How does a small helical protein grip a surface where greasy side chains lie among polar groups? That is the problem posed by our target, an ExbD/TolR family protein from Pseudomonadota. Its site offers methionines and tyrosines across helices, strands and loops, along with lysines and backbone groups that cost energy to take out of water. Every structure and every change in binding we discuss is computed, not measured.

Here is the target: PPPSTNPPDKDPVVHTVVIDFDGTIYWDNDALPNQAAVDAKMVEIGALPVADQPEVHIKPNKLVDYGAVAAVMASAQRNSVKKMGMVGNEQYV

And here is our starting minibinder, 78 residues long: REKALRMLKNIYEEGKKEFPGKLDAVKEVYEEGKKMIENIESVTMESLEEFHNKIRKKGLSNHFAIQVVFAVFIAKIN

A model of the two together, with the target as the first chain:
Amino acid sequence: PPPSTNPPDKDPVVHTVVIDFDGTIYWDNDALPNQAAVDAKMVEIGALPVADQPEVHIKPNKLVDYGAVAAVMASAQRNSVKKMGMVGNEQYV
Amino acid sequence: REKALRMLKNIYEEGKKEFPGKLDAVKEVYEEGKKMIENIESVTMESLEEFHNKIRKKGLSNHFAIQVVFAVFIAKIN
């Protein structure tokens, strides 16, 4: 399929973070091996000026434990990721 | 903070449909979430965990609790 890197000029880049029922994190459909990989993604985003940060949309499985979701949230906060939303409730533009 | 309150209201409206036998609990959660957003400086990751646990003790689903807590979290980081 073609690259999905269209239009950062007007619409923000969006990364989708699926948190599966067992706590496995899929970042844009790539399974991340551990929390350190999640933290690395958040570090990269947080290093950007807020205006340049992509949006990070969380899609927790309906059965996932809060702990897995909390770890993702804590990483984002710790790394100053400012643009977050939840799939199905994305009202933060 | 406006985004967080809008998210929370949407979650509340869906919660009323999902838990018709527990409308009082859903409303209590909504009101507490609003209070937390209004006093966002006092909110920590620990207080969010406590809120999640409180929501679960009211018999509401884990997914609903996660959505509510996330809405409050959005106010914290934005």

The binder presents mainly helices 3 and 4. Each trial modifies the running best, initially this starting design, and substitutions always refer to the binder.

## Trial 1

L48Y/F70N/F73Y presumably makes the binder far inferior to the running best. Binder F70 had lain against target I58, M73 and the M84–M86 strand, with binder F73 alongside and L48 grazing target Y66. Now no reliable complex emerges. Adding polarity to a greasy patch may be responsible, though we cannot separate the three substitutions.

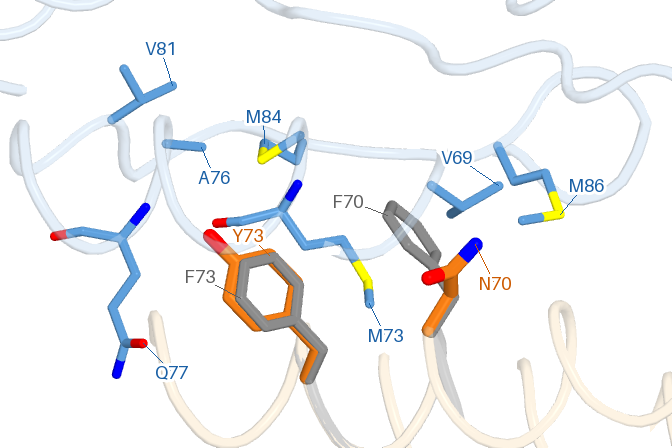
F73Y and F70N, laid onto the earlier pose near target M73, M84 and M86, with old side chains gray, new ones orange and target residues blue. Only one of the repeated predictions is pictured each time, with dashes for its possible hydrogen bonds; the discussion ignores those that don't recur across predictions.

## Trial 2

Between the running best and E49K, the predicted better binder is neither. Glutamate and lysine both rest against target Y66, suggesting that this contact depends more on the side chain's carbon stem than on its charge.

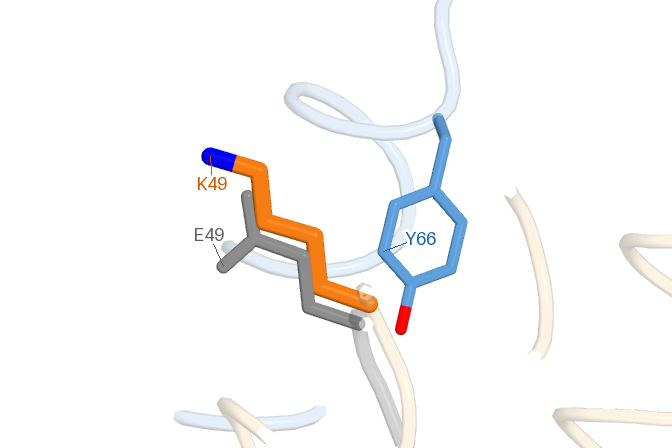
E49K beside target Y66.

## Trial 3

Under H63K/I77W, interaction with the target is predicted to be disfavoured. The lysine only brushes target K62, where histidine had packed, and tryptophan keeps target Q77 but loses K82 and M84. Binder F70 also leaves target I58. Like charges and excess bulk are both plausible causes.

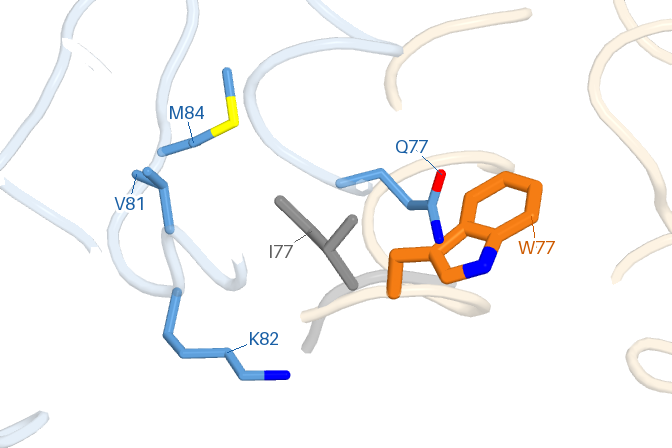
I77W with target Q77, K82 and M84.

## Trial 4

E49D/I66Y/Q67F presumably leaves the binder much weaker. The original residues covered target Y66, V69 and M86, but the variant cannot be placed with confidence. Two new aromatic rings might crowd this region.

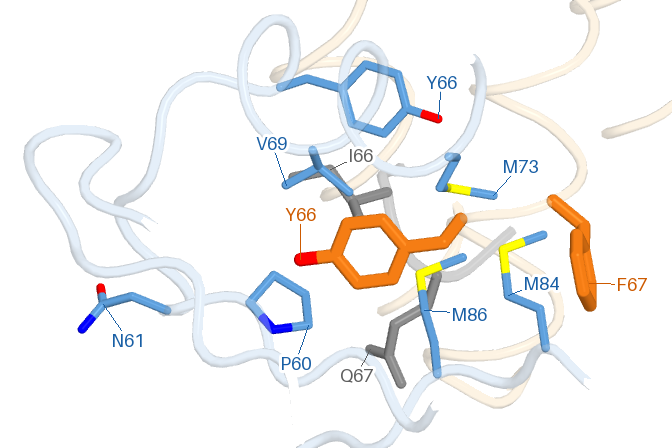
I66Y and Q67F near target Y66, V69 and M86.

## Trial 5

Against E49M/K76D/I77V, the running best is the better predicted binder. Methionine keeps the contact with target Y66, and aspartate gains a hydrogen bond to target Q77. The shorter valine, however, loses target M84 and hardly reaches Q77 or K82. Perhaps the new bond cannot repay the lost packing.

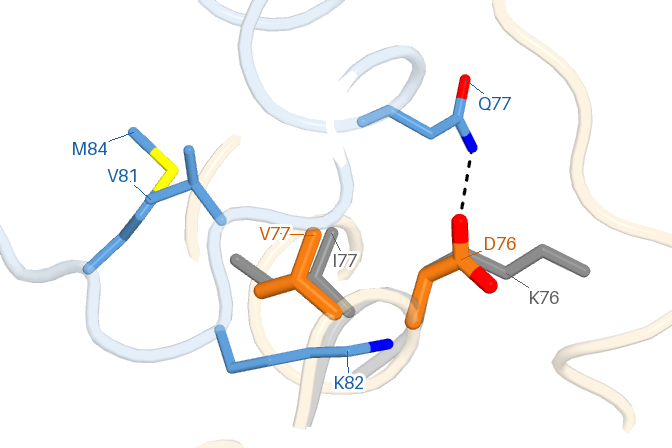
I77V and K76D with target Q77, K82 and M84.

## Trial 6

With H52F, modelled binding is essentially unaffected. Either ring packs against target Y66, so histidine's nitrogens appear dispensable. New contacts elsewhere, with target A70 and the K62 backbone, bring no clear benefit.

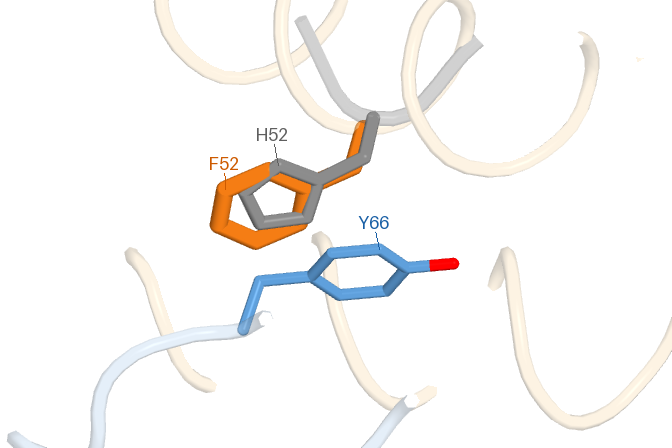
H52F beside target Y66.

## Trial 7

I66S presumably makes the binder far inferior, and here we have a single substitution. Isoleucine had nestled against target Y66 and V69; with serine, no dependable pose appears. A small hydroxyl-bearing side chain probably leaves that hydrophobic space unfilled.

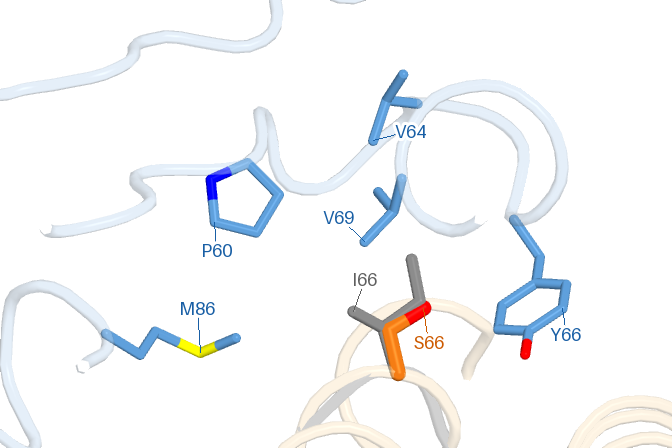
I66S, laid onto the earlier pose near target Y66 and V69.

## Trial 8

Between E49K/I74L and the running best, the predictions choose neither. Lysine again lies on target Y66, while leucine keeps isoleucine's contact with target M84 and adds Y92. Position 74 seems to tolerate this change of hydrophobic shape.

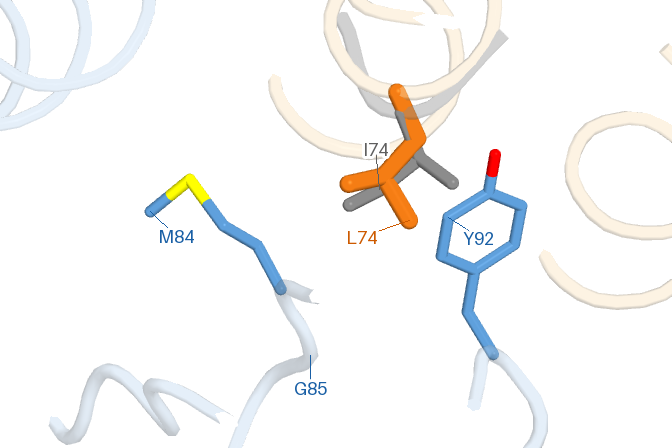
I74L with target M84 and Y92.

## Trial 9

Under H52Y/H63D/Q67A, interaction is predicted to be favoured, and we carry all three forward. Tyrosine keeps a ring on target Y66, aspartate puts a negative charge against target K62, and alanine largely withdraws from target M86. Meanwhile M7, N10 and I11 in binder helix 1 gain contact with target Y92. Charge matching or extra room could help, but no substitution earns the credit alone.

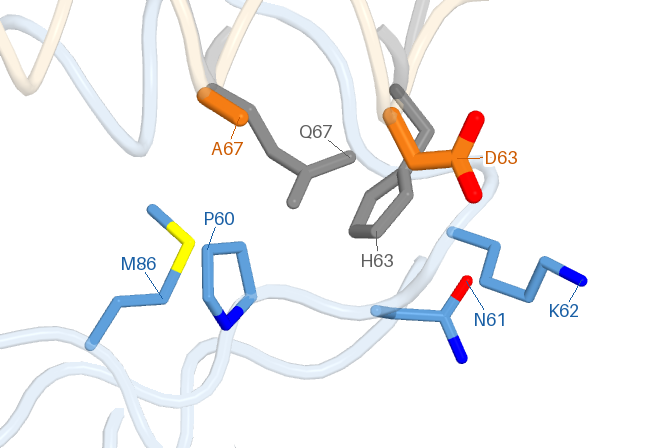
H63D and Q67A with target K62 and M86.

## Trial 10

N62H presumably makes the binder inferior to this new running best. Histidine preserves asparagine's hydrogen bonds to the backbone of target K62 and V64, and binder D63 even gains a salt bridge to that lysine. Contacts with target Y92 shift from binder M7 and N10 to E18 and F64. These contacts do not readily explain the decline.

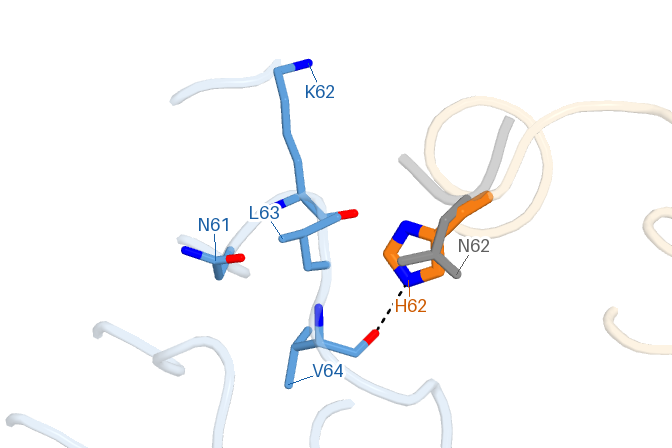
N62H with target K62 and V64.

## Trial 11

Compared with Y52H/D63H/V69G, the running best is expected to bind better. The restored histidines both touch the target, H63 even hydrogen bonding to target N89, but glycine gives up valine's contact with target Y66. That loss, glycine's poor helix propensity or the missing negative charge could each contribute.

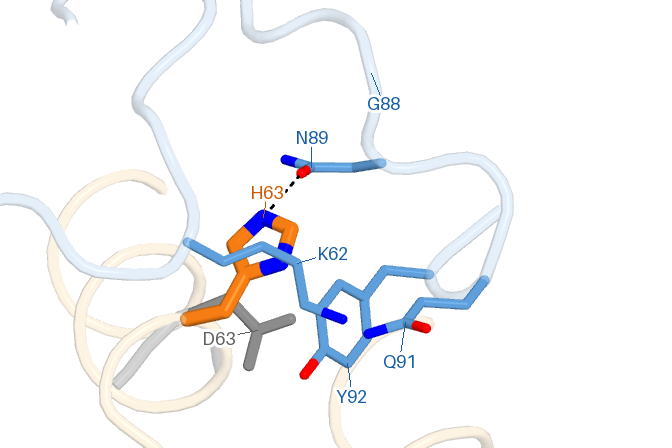
D63H with target K62, N89 and Y92.

## Trial 12

With K3L/F70N, modelled interaction is disfavoured. Leucine drops the lysine's contact with target V93. Asparagine retains only target M86 from phenylalanine's broad footprint, and binder I77 lets go of target K82. The missing ring is the likelier cause, consistent with trial 1, although it is not isolated.

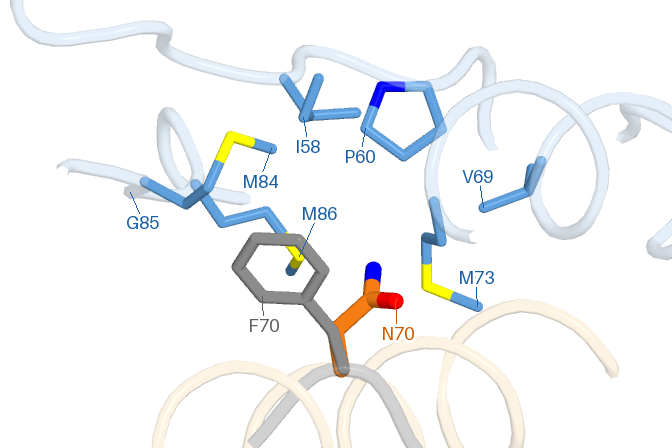
F70N with target I58, M73, M84 and M86.

## Trial 13

R6L/Y52W/F73H presumably makes the binder far inferior. Leucine loses a faint contact with target V93, and tryptophan stays on target Y66. Histidine hydrogen bonds to that tyrosine and keeps target M73, but abandons Q77 and M84. With binder I66 also leaving target V69, the hydrophobic centre seems to loosen.

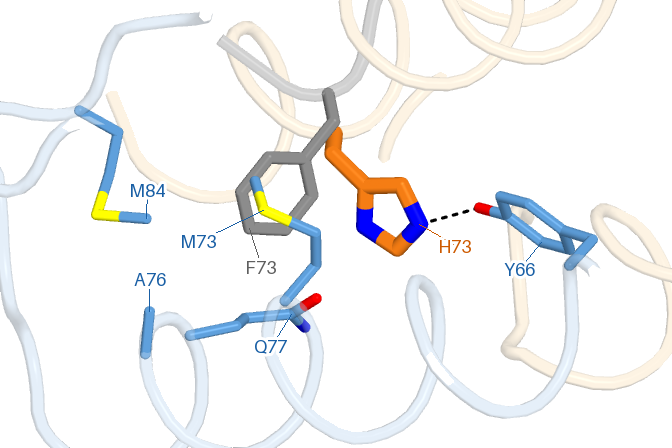
F73H with target Y66, M73, Q77 and M84.

## Trial 14

Of the running best and N78Q, the better predicted binder is the variant, which we keep. Yet asparagine's hydrogen bond to the backbone of target K82 gives way to a glancing touch, and binder M7 and N10 leave target Y92. The contacts offer no explanation for this gain.

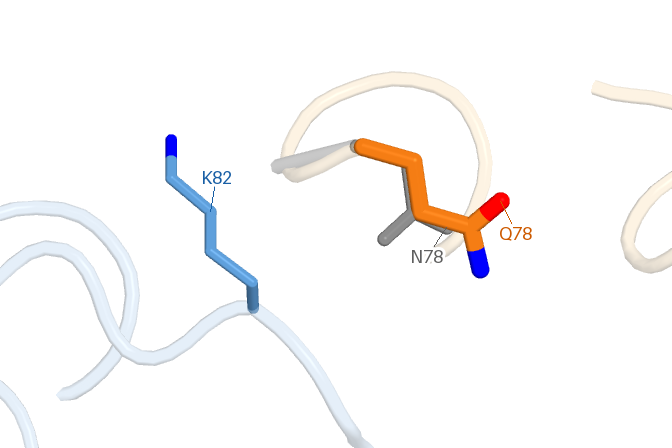
N78Q beside target K82.

## Trial 15

Under F70L/F73L/I74L, interaction is predicted to be strongly disfavoured. Packing over target M73 and the M84–M86 strand gives way to no credible pose. Since I74L was tolerated earlier, suspicion falls on the lost phenylalanines: leucine is hydrophobic, but may be too small to replace those flat rings.

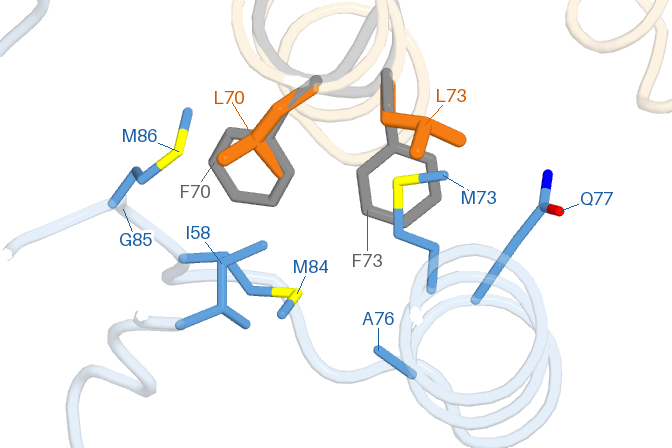
F70L and F73L, laid onto the earlier pose near target I58, M73, M84 and M86.

## Trial 16

E49D/A67Q presumably leaves the binder weaker. Aspartate still touches target Y66. Glutamine regains target M86 but loses alanine's contact with target Y92, as does binder E14. This fits a preference for a small residue at 67, though the shorter side chain at 49 may share the blame.

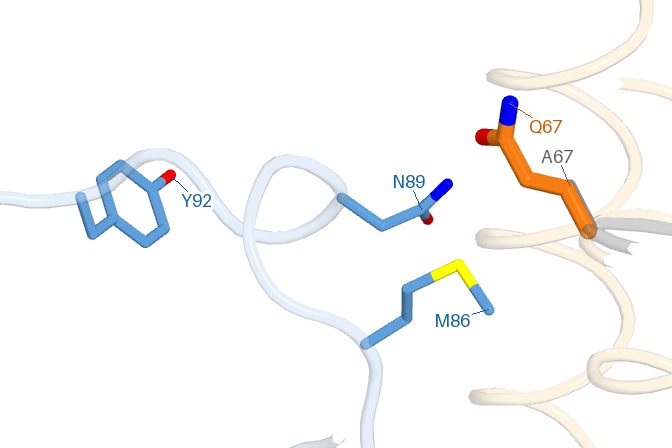
A67Q with target M86 and Y92.

## Trial 17

Between M45L and the running best, neither is the better predicted binder, so we keep methionine. Leucine holds target A74 but not M73, suggesting that methionine's extra reach matters little.

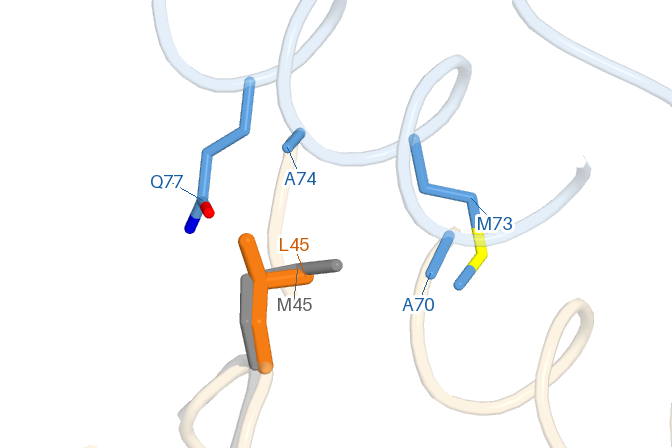
M45L with target M73 and A74.

## Trial 18

With E49V/Y52W, modelled interaction is strongly disfavoured. Both positions still contact target Y66, so the contacts leave this unexplained. Both variants carrying W52 fare very poorly, hinting that the indole is too bulky, but it never appears alone.

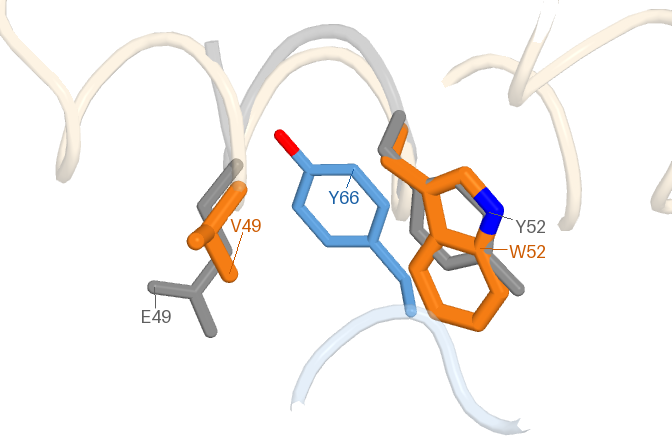
E49V and Y52W beside target Y66.

## Trial 19

R1M/M45L presumably makes the binder superior, and it becomes the running best. Position 1 makes no lasting target contact before or after. Leucine again holds only target A74, and binder F73 loses target M84. Because M45L alone was neutral, R1M or the pairing seems responsible, for reasons the contacts do not reveal.

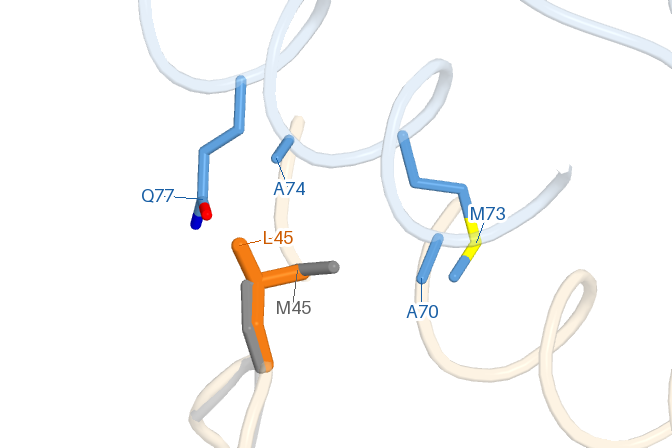
M45L with target M73 and A74.

## The resulting design

Our overall best carries R1M/M45L/H52Y/H63D/Q67A/N78Q. It is predicted to bind far better than the start, with a confidently modelled interface in which binder Q78 does hydrogen bond to the backbone of target K82.

Its sequence is: MEKALRMLKNIYEEGKKEFPGKLDAVKEVYEEGKKMIENIESVTLESLEEFYNKIRKKGLSNDFAIAVVFAVFIAKIQ

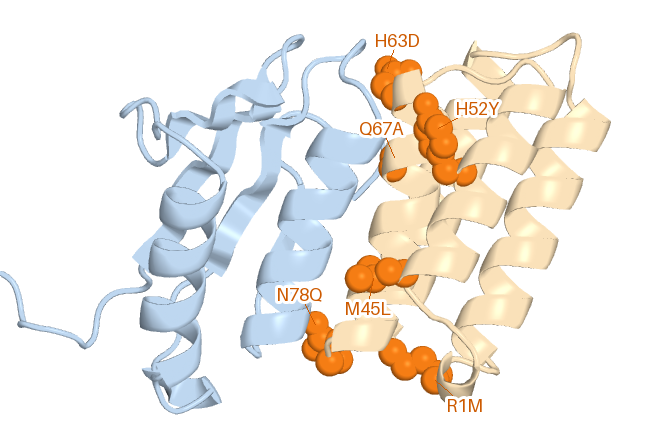
The final complex, with the target pale blue, the binder pale orange and side chains that differ from the start as orange spheres.

So what does this target want? The predictions favour a hydrophobic face on binder helix 4: I66 against target V69, F70 spanning target I58, M73 and the M84–M86 strand, F73 on target M73 and Q77, and isoleucine or leucine at 74 on target M84. Binder I77 reaches target Q77, K82 and M84, and variants with a larger or smaller residue there fare worse.

Around that centre, they favour binder N62 bonding to the target backbone and, as a set, Y52 on target Y66, D63 beside target K62 and a small A67 near target Y92. Binder position 49 accepts glutamate or lysine, and 45 methionine or leucine. Q78 and, alongside L45, M1 are favoured without a clear structural reason.

The predictions argue against serine at binder position 66 and histidine at 62 and, less directly, against smaller or more polar replacements for the two phenylalanines and tryptophan at 52. In these models, an added hydrogen bond does not rescue a design that gives up hydrophobic packing.